Biochemist: What is the starting design, and how does it sit? I have an antibody Fv and its target, an ImmA/IrrE family metallo-endopeptidase from Levilactobacillus brevis.

Target: MNRLPNRIRVNGIEYKVKVVKRLEDNDNSLWGISLYKKNTIKIRKGLTNQKQQQTLMHELTHVMFHEMGLDEQADDEKLVNQLGNAFYQLLADNPNLIKMGGINESND

Starting design: VH: QVQLQESGPELVKPGASVKISCKASGYNTSYIRFSWVKQSNGKSLEWIGIISLESGKTNYNQKFKGKATLTVDQASSTAYMQLNSLTSEDSAVYYCVRHGRNGYGNTYWGQGTTLTVSS VL: DIVLTQSPSSIYASLGERVTLTCKASQDDDIILNWFQQKPGKSPKTLIYRDIVLKDGVPSRFSGGGSGQDYSLTISSLEFEDIGIYYCLQLLFYPRTFGGGTRLEIK

In silico complex, binder last:
């Protein structure tokens, strides 16, 4: 089963990824949140694996823009949603792209 | 350009109802949320509730349940707040606040609607 | 409810001085905090969102910070236009709540 990573490094900054039982909002659209001050991403428990992964890519897109100093883009929910979905689909359609991570370790 | 335009000032009698509107315009209006804020005596701020333009789902401060009713019109990107059974304690400035889809990013404040409840 | 306690209630400071406003949350949970300014007779203006993010168009002398339950707004060099009342707002837990405000005046 595909499990979410519990830590992701973005632009040199390490973020914790927590799967949480409750994410406090009565609107059913709240599946994830990025906490920039605390370097934490929370993803709601009880979603399908695919939805959790898609939500993680969405939150990572927020984080990437923020850590690049592009906060206007980070706050643009339409841009982040579309780009996050594109990243998710790119990785899902190209499993060999994920294997490129081992190439980076060979530089050590 | 992001704008919020509230309806104009209201002078109403005790026991009446009023409906205040807030129209959003500019970038990304499809997936916004509106919250409403009461400011009494030019200082005291209270959150009334929030409504999602996309879904119409609400969350109310318990203090304002039964007093306030929030609705939206998706087609016009307009939020409404109806205040019922008005008393002098309801006299205040009411702000609408625009949020993005997730409800806790950047915010934009309306110009405020002054409500005066007077016999 | 999350109680936000702002201190001090008033600050009197000189032009060019570094000023720090505090907002303390009643719980040690992760919250999201906005800072906004309100000038007399005007609607509020958001300065900082998501604890630390400077809203576009807000001068770079403003910054957000803090640790634990303590959140801060810092003005690195006070200018005359910075006179007003500063509020914090928490946005993650319902009901959403405001601090009582800090009034900033020039000596």
């Amino acid at each position: 089963m595909n499990r979410l990573p519990n830590r992701i490094r973005v632009n040199g900054i390490e973020y914790k990824v927590k799967v949480v039982k409750r994410l406090e909002d009565n609107d059913n659209s709240l599946w994830g949140i990025s906490l920039y001050k605390k370097n934490t991403i929370k993803i709601r428990k009880g979603l399908t694996n695919q939805k959790q992964q898609q939500t993680l890519m969405h939150e990572l897109t927020h984080v990437m823009f923020h850590e690049m100093g592009l906060d206007e883009q980070a706050d643009d929910e339409k841009l982040v949603n579309q780009l996050g979905n594109a990243f998710y689909q790119l990785l899902a359609d190209n499993p060999n792209l994920i294997k490129m991570g081992g190439i980076n370790e060979s530089n050590d | 350009q992001v704008q919020l335009q509230e309806s104009g000032p209201e002078l109403v009698k005790p026991g009446a109802s009023v409906k205040i509107s807030c129209k959003a315009s500019g970038y990304n209006t499809s997936y916004i949320r509106f919250s409403w804020v009461k400011q009494s005596n030019g200082k005291s701020l209270e959150w009334i509730g929030i409504i999602s333009l996309e879904s119409g789902k609400t969350n109310y401060n318990q203090k304002f349940k039964g007093k306030a009713t929030l609705t939206v019109d998706q087609a016009s990107s307009t939020a409404y707040m109806q205040l019922n059974s008005l008393t002098s304690e309801d006299s205040a400035v009411y702000y609408c606040v625009r949020h993005g889809r997730n409800g806790y990013g950047n915010t934009y404040w309306g110009q405020g609607t002054t409500l005066t409840v007077s016999s | 409810d999350i109680v936000l306690t702002q201190s001090p209630s008033s600050i009197y400071a000189s032009l060019g001085e570094r000023v720090t406003l505090t907002c303390k949350a009643s719980q040690d949970d992760d919250i999201i905090l906005n800072w906004f300014q309100q000038k007399p007779g005007k609607s509020p203006k958001t300065l900082i969102y998501r604890d630390i993010v400077l809203k576009d168009g807000v001068p770079s002398r403003f910054s957000g910070g803090g640790s634990g339950q303590d959140y801060s707004l810092t003005i690195s060099s006070l200018e005359f236009e910075d006179i007003g009342i500063y509020y914090c707002l928490q946005l993650l837990f319902y009901p959403r709540t405001f601090g009582g405000g800090t009034r900033l005046e020039i000596k």

Structural biologist: All the structures and outcomes here are computed predictions, with no experimental test behind them. H: and L: mark the heavy and light chains, each numbered sequentially, and unprefixed residues are the target's.

The light chain's first two binding loops cover the stretch from Ile33 to Lys37. H:Arg33 forms salt bridges with Asp25 and Asp27, while the third heavy loop reaches Leu30, Ile33, Asp75 and Glu77. Each trial is compared with the working design, the best so far.

Biochemist: What comes of changing L:isoleucine 32 to alanine and L:isoleucine 52 to glutamate?

Structural biologist: The pair comes out far behind in the prediction. L:Ile32 originally rests against Ile33 and Leu35, and L:Ile52 against Tyr36 and Lys37. The variant cannot be placed reliably. Lost hydrophobic packing is plausible, but either edit could be responsible.

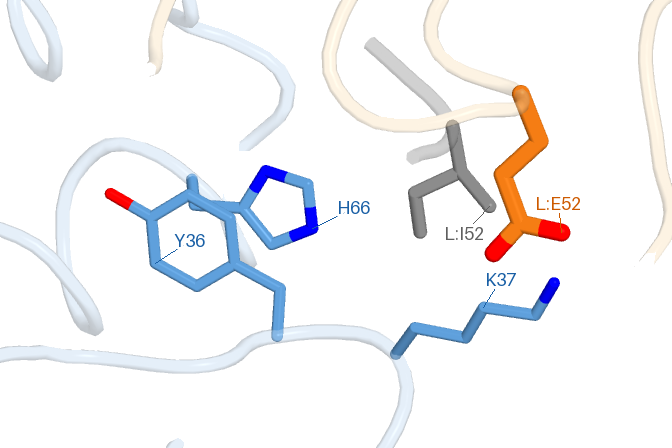
L:isoleucine 52 to glutamate near Tyr36, Lys37 and His66, with the old side chain gray, the new orange and target residues blue. Throughout, dashed lines are the polar contacts of just the one model drawn; only those that persist from model to model count as bonds in the text.

Biochemist: And L:aspartate 29 to isoleucine with L:aspartate 51 to serine?

Structural biologist: That is expected to hurt badly. L:Asp29 only grazes Lys38, and L:Asp51 lies against Lys37. Removing two acids near lysines may weaken electrostatic attraction, though there is no dependable new pose to inspect.

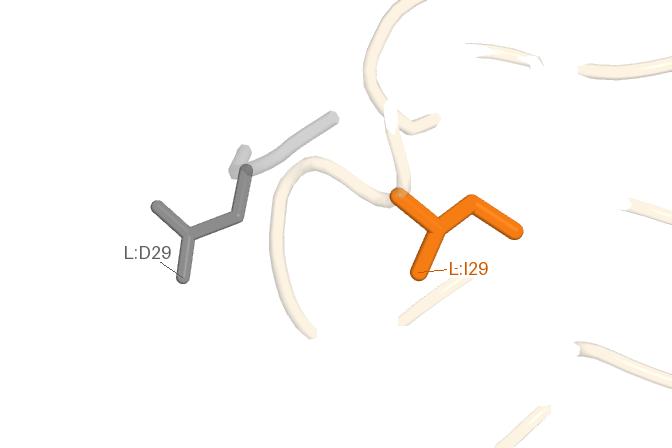
L:aspartate 29 to isoleucine, overlaid on the earlier pose, with no target residue close enough to draw.

Biochemist: How about H:glycine 105 to lysine plus L:aspartate 30 to glutamate?

Structural biologist: The prediction puts it far behind. H:Gly105 brushes Asp75 and L:Asp30 forms a salt bridge with Lys42, but the variant's placement is uncertain. Lysine might crowd the loop, or the longer acid might misalign the bridge.

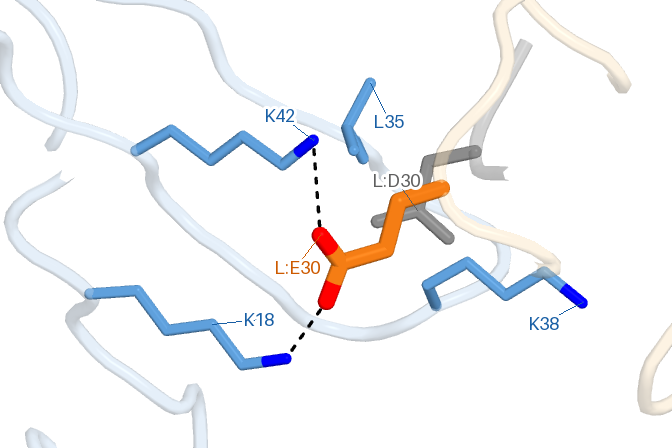
L:aspartate 30 to glutamate, with Leu35, Lys38 and Lys42.

Biochemist: What does H:tyrosine 104 to histidine do?

Structural biologist: It comes out about level and is not kept. Tyrosine touches Leu30 and Ile33, histidine only Ile33. H:Asn102 picks up Leu30, which may compensate.

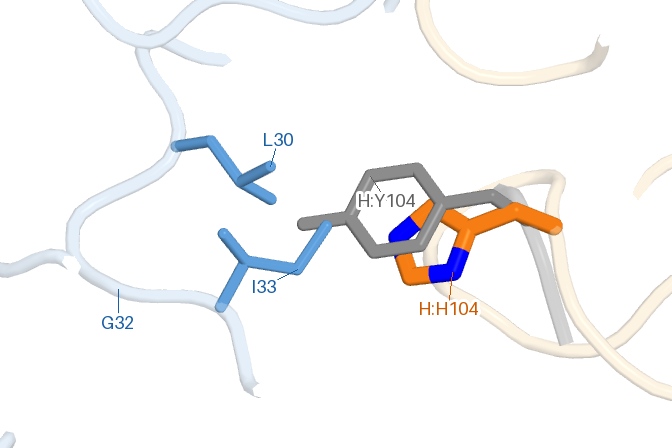
H:tyrosine 104 to histidine beside Leu30, Gly32 and Ile33.

Biochemist: And H:asparagine 28 to glycine?

Structural biologist: Little change is expected, so asparagine stays. It only skims Asp76 and Lys78, and glycine makes no lasting contact, so there seems little to lose.

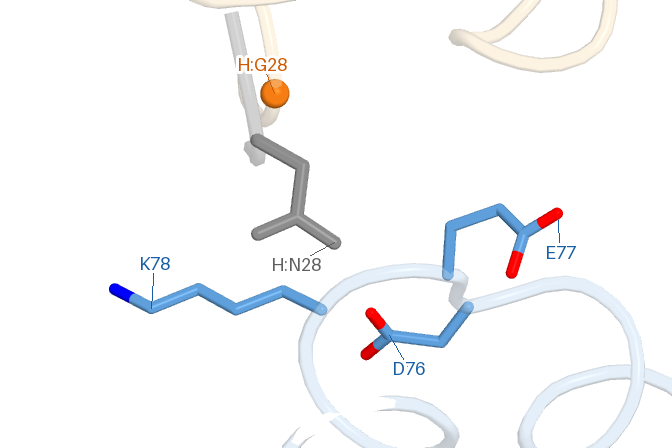
H:asparagine 28 to glycine near Asp76, Glu77 and Lys78.

Biochemist: What about L:isoleucine 52 to glutamine?

Structural biologist: This single edit falls far behind in the prediction. Packing against Tyr36 and Lys37 gives way to an unreliable pose. A polar amide probably suits the aromatic ring and lysine's hydrocarbon stem less well than isoleucine does.

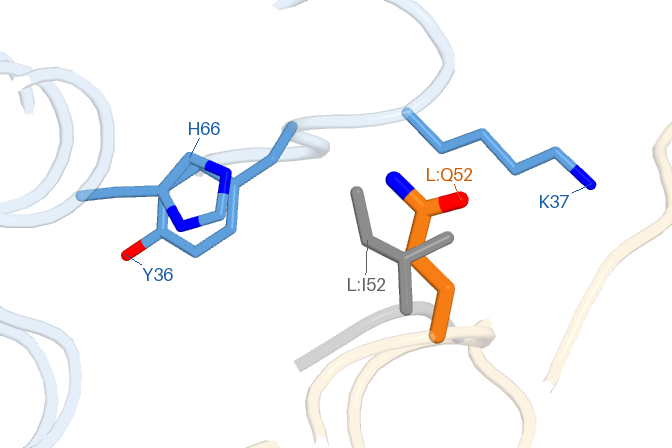
L:isoleucine 52 to glutamine, with Tyr36, Lys37 and His66.

Biochemist: How does H:asparagine 28 to aspartate fare?

Structural biologist: The prediction is roughly a tie, and the edit is dropped. Aspartate keeps only the faint touch on Lys78, with no salt bridge. Elsewhere, H:Arg33 loses its bridge to Asp27 without evident net cost.

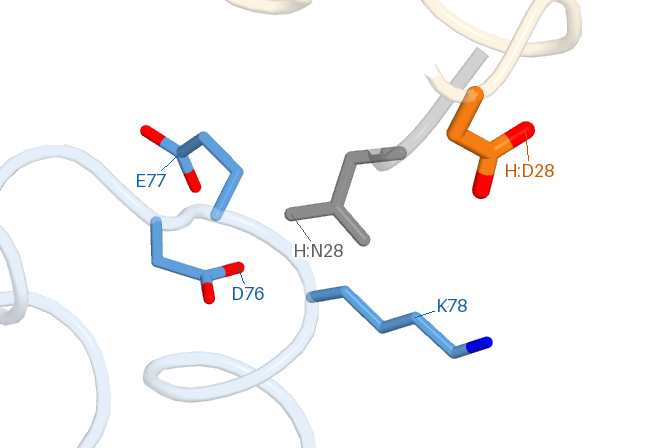
H:asparagine 28 to aspartate beside Asp76, Glu77 and Lys78.

Biochemist: And L:isoleucine 52 to alanine?

Structural biologist: It is expected to hurt severely. Again no trustworthy pose emerges. Alanine is nonpolar but short, so together with the glutamine result, this suggests that Tyr36 and Lys37 need both bulk and hydrophobicity from their partner.

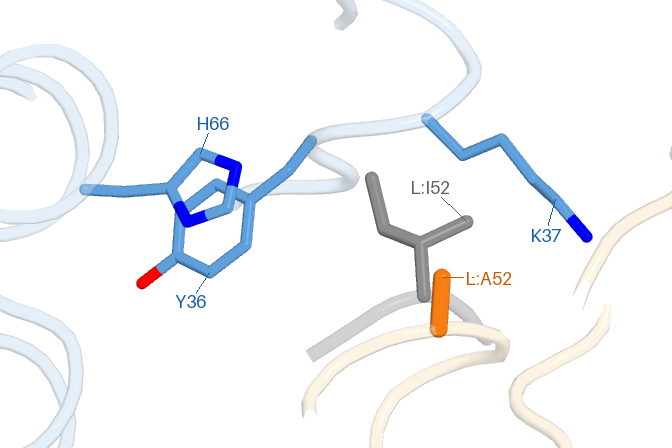
L:isoleucine 52 to alanine near Tyr36, Lys37 and His66.

Biochemist: What happens with L:aspartate 56 to asparagine?

Structural biologist: It comes out ahead in the prediction and becomes the working design. The aspartate sits close to Glu72, negative against negative. Asparagine, similar in size but neutral, lies against that glutamate and hydrogen-bonds to it. Trading repulsion for a bond apparently outweighs losing the hydrogen bond from H:Ser52 to Asp27.

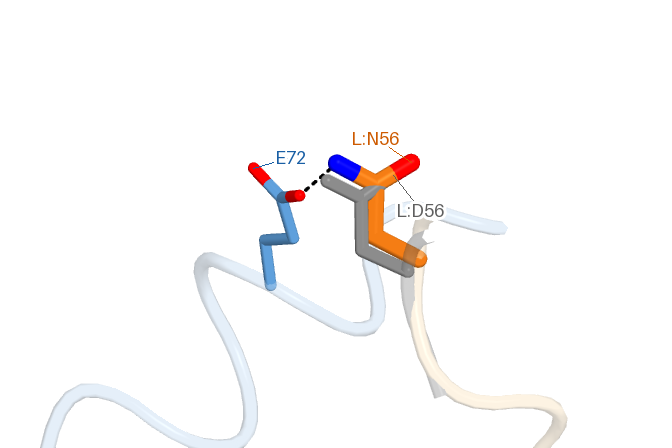
L:aspartate 56 to asparagine beside Glu72.

Biochemist: What of H:tyrosine 104 to phenylalanine with L:aspartate 29 to isoleucine?

Structural biologist: Against the new working design, it is predicted to land far behind. The original residues touch Leu30 and Ile33 and, faintly, Lys38, while their replacements cannot be placed with confidence. The light-chain edit has now appeared in two large setbacks, though never alone, and so slight a contact doesn't explain them.

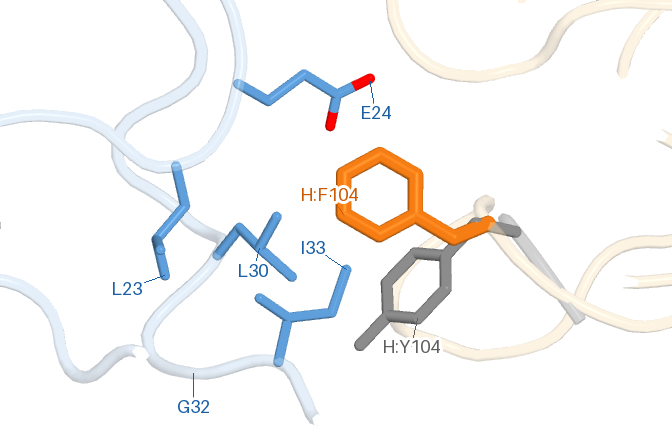
H:tyrosine 104 to phenylalanine, with Leu30, Gly32 and Ile33.

Biochemist: And H:arginine 33 to asparagine alongside L:tyrosine 94 to phenylalanine?

Structural biologist: Together they are expected to hurt. H:Arg33 gives up its salt bridge with Asp25, leaving an asparagine that hardly reaches Asn26. L:Phe94 still lies against Asp25 and Asn26 but lacks tyrosine's hydrogen bonds to Asn26. Heavy-chain contacts with Asp76 and Glu77 also go, although L:Tyr49 gains a bond to Asp75. Lost polar pairing is a likely cause, with neither edit isolated.

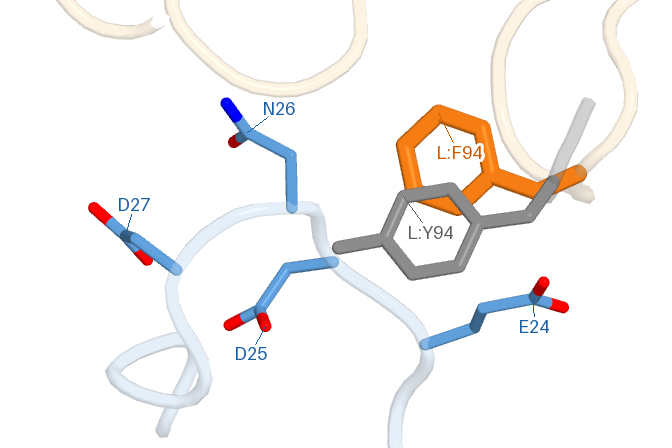
L:tyrosine 94 to phenylalanine near Glu24, Asp25, Asn26 and Asp27.

Biochemist: How about H:arginine 101 to serine and H:asparagine 102 to arginine?

Structural biologist: This trial comes out ahead in the prediction, and both edits carry forward. Beforehand, both residues touch only Glu77, with H:Asn102 hydrogen-bonding to it. Now H:Ser101 bonds to Glu77 and rests on Asp75. H:Arg102 forms salt bridges with Glu59 and Glu77, plus hydrogen bonds to His62 and the Gly32 backbone.

Shifting the positive charge one position seems to seat it better among these acids, though the edits share the credit. H:Tyr31 also gains contact with Glu77, while H:Asn28 loses its bond to Asp76 and L:Tyr49 lets go of Asp71 and Asp75.

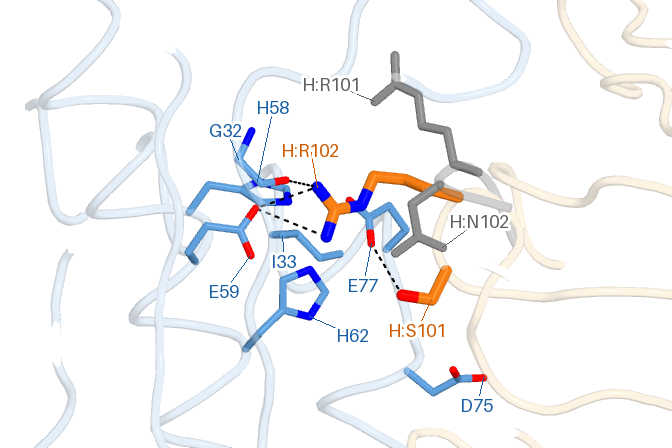
H:arginine 101 to serine and H:asparagine 102 to arginine, with Gly32, Glu59, His62, Asp75 and Glu77.

Biochemist: What does L:tyrosine 94 to tryptophan give?

Structural biologist: No real difference is predicted, and tyrosine stays. It lies against Asp25 and Asn26 and bonds to the Asn26 backbone, whereas tryptophan holds no consistent contact. Those interactions may therefore contribute little.

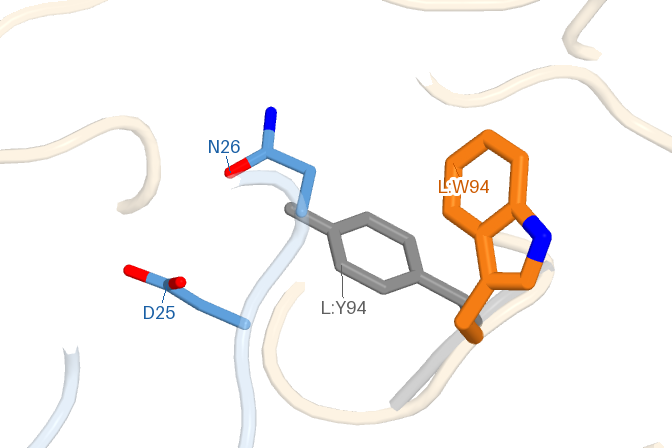
L:tyrosine 94 to tryptophan beside Asp25 and Asn26.

Biochemist: And H:serine 101 to histidine with H:arginine 102 to phenylalanine?

Structural biologist: That pair comes out behind in the prediction. Histidine keeps a bond to Glu77 and touches His62, but phenylalanine lies on Ser29 and Leu30, and arginine's polar network disappears. At Lys38, a salt bridge from L:Asp28 replaces one from L:Asp30. A neutral ring cannot pair with Glu59 and Glu77, which probably outweighs the contacts gained elsewhere, though histidine may contribute too.

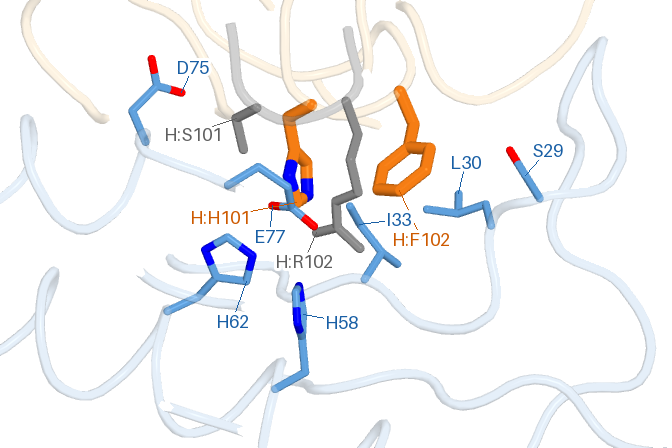
H:serine 101 to histidine and H:arginine 102 to phenylalanine, with Ser29, Leu30, His62 and Glu77.

Biochemist: What about H:tyrosine 104 to phenylalanine with L:arginine 96 to leucine?

Structural biologist: The combination is expected to help, and both edits are kept. H:Phe104 covers Leu30 and Ile33 as tyrosine does, so the hydroxyl looks dispensable. L:Arg96 has no stable target contact, and leucine just brushes Asn26.

These local contacts hardly explain the gain, which may be indirect. H:Lys57 gains a salt bridge with Asp27, H:Ser101 a backbone bond with Asp75, and L:Leu92 contact with Ile33, while some packing on Asn26, Leu35 and Lys42 is lost. Neither edit can be credited alone, but tolerance of phenylalanine here casts more suspicion on its earlier partner, L:aspartate 29 to isoleucine.

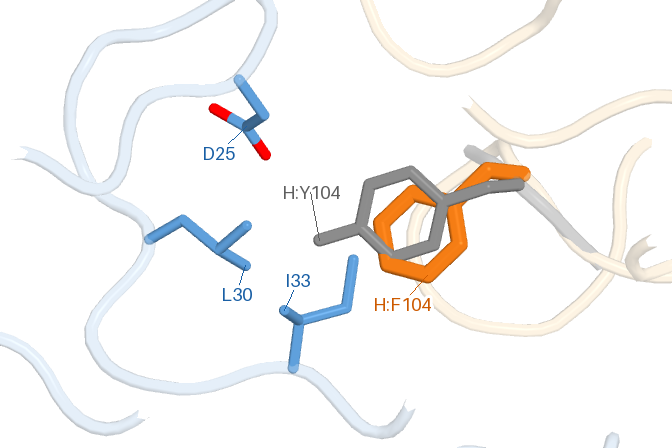
H:tyrosine 104 to phenylalanine near Asp25, Leu30 and Ile33.

Biochemist: Which design is best overall?

Structural biologist: This one, carrying H:Ser101, H:Arg102, H:Phe104, L:Asn56 and L:Leu96. It comes out far ahead of the start in the prediction, with a confidently modelled interface.

Final design: VH: QVQLQESGPELVKPGASVKISCKASGYNTSYIRFSWVKQSNGKSLEWIGIISLESGKTNYNQKFKGKATLTVDQASSTAYMQLNSLTSEDSAVYYCVRHGSRGFGNTYWGQGTTLTVSS VL: DIVLTQSPSSIYASLGERVTLTCKASQDDDIILNWFQQKPGKSPKTLIYRDIVLKNGVPSRFSGGGSGQDYSLTISSLEFEDIGIYYCLQLLFYPLTFGGGTRLEIK

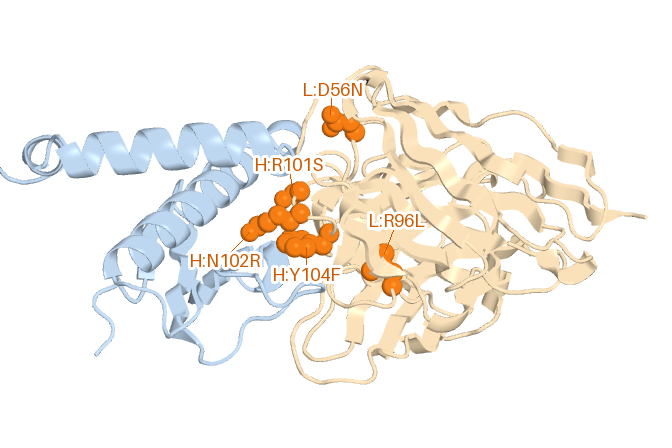
The whole final complex, with the target pale blue, the binder pale orange and side chains that differ from the start as orange spheres.

Biochemist: So what does this target want from a binder?

Structural biologist: The predictions favor hydrophobic packing surrounded by complementary charge. The clearest nonpolar requirement is L:Ile52 on Tyr36 and Lys37, accompanied by L:Ile32 on Ile33 and an aromatic ring at H:104 over Leu30 and Ile33.

For the target's acids, they favor H:Arg102 between Glu59 and Glu77 with small, polar H:Ser101 beside it, H:Arg33 and H:Lys57 at Asp27, and a neutral amide at L:56 facing Glu72. Light-chain aspartates remain near the target's lysines. H:28 and L:94 appear more forgiving.

They argue against shrinking L:Ile52 or making it polar, and against an acid beside Glu72. With less certainty, since the evidence comes from paired edits, they also discourage replacing L:Asp29 or removing the arginines that meet the target's acids.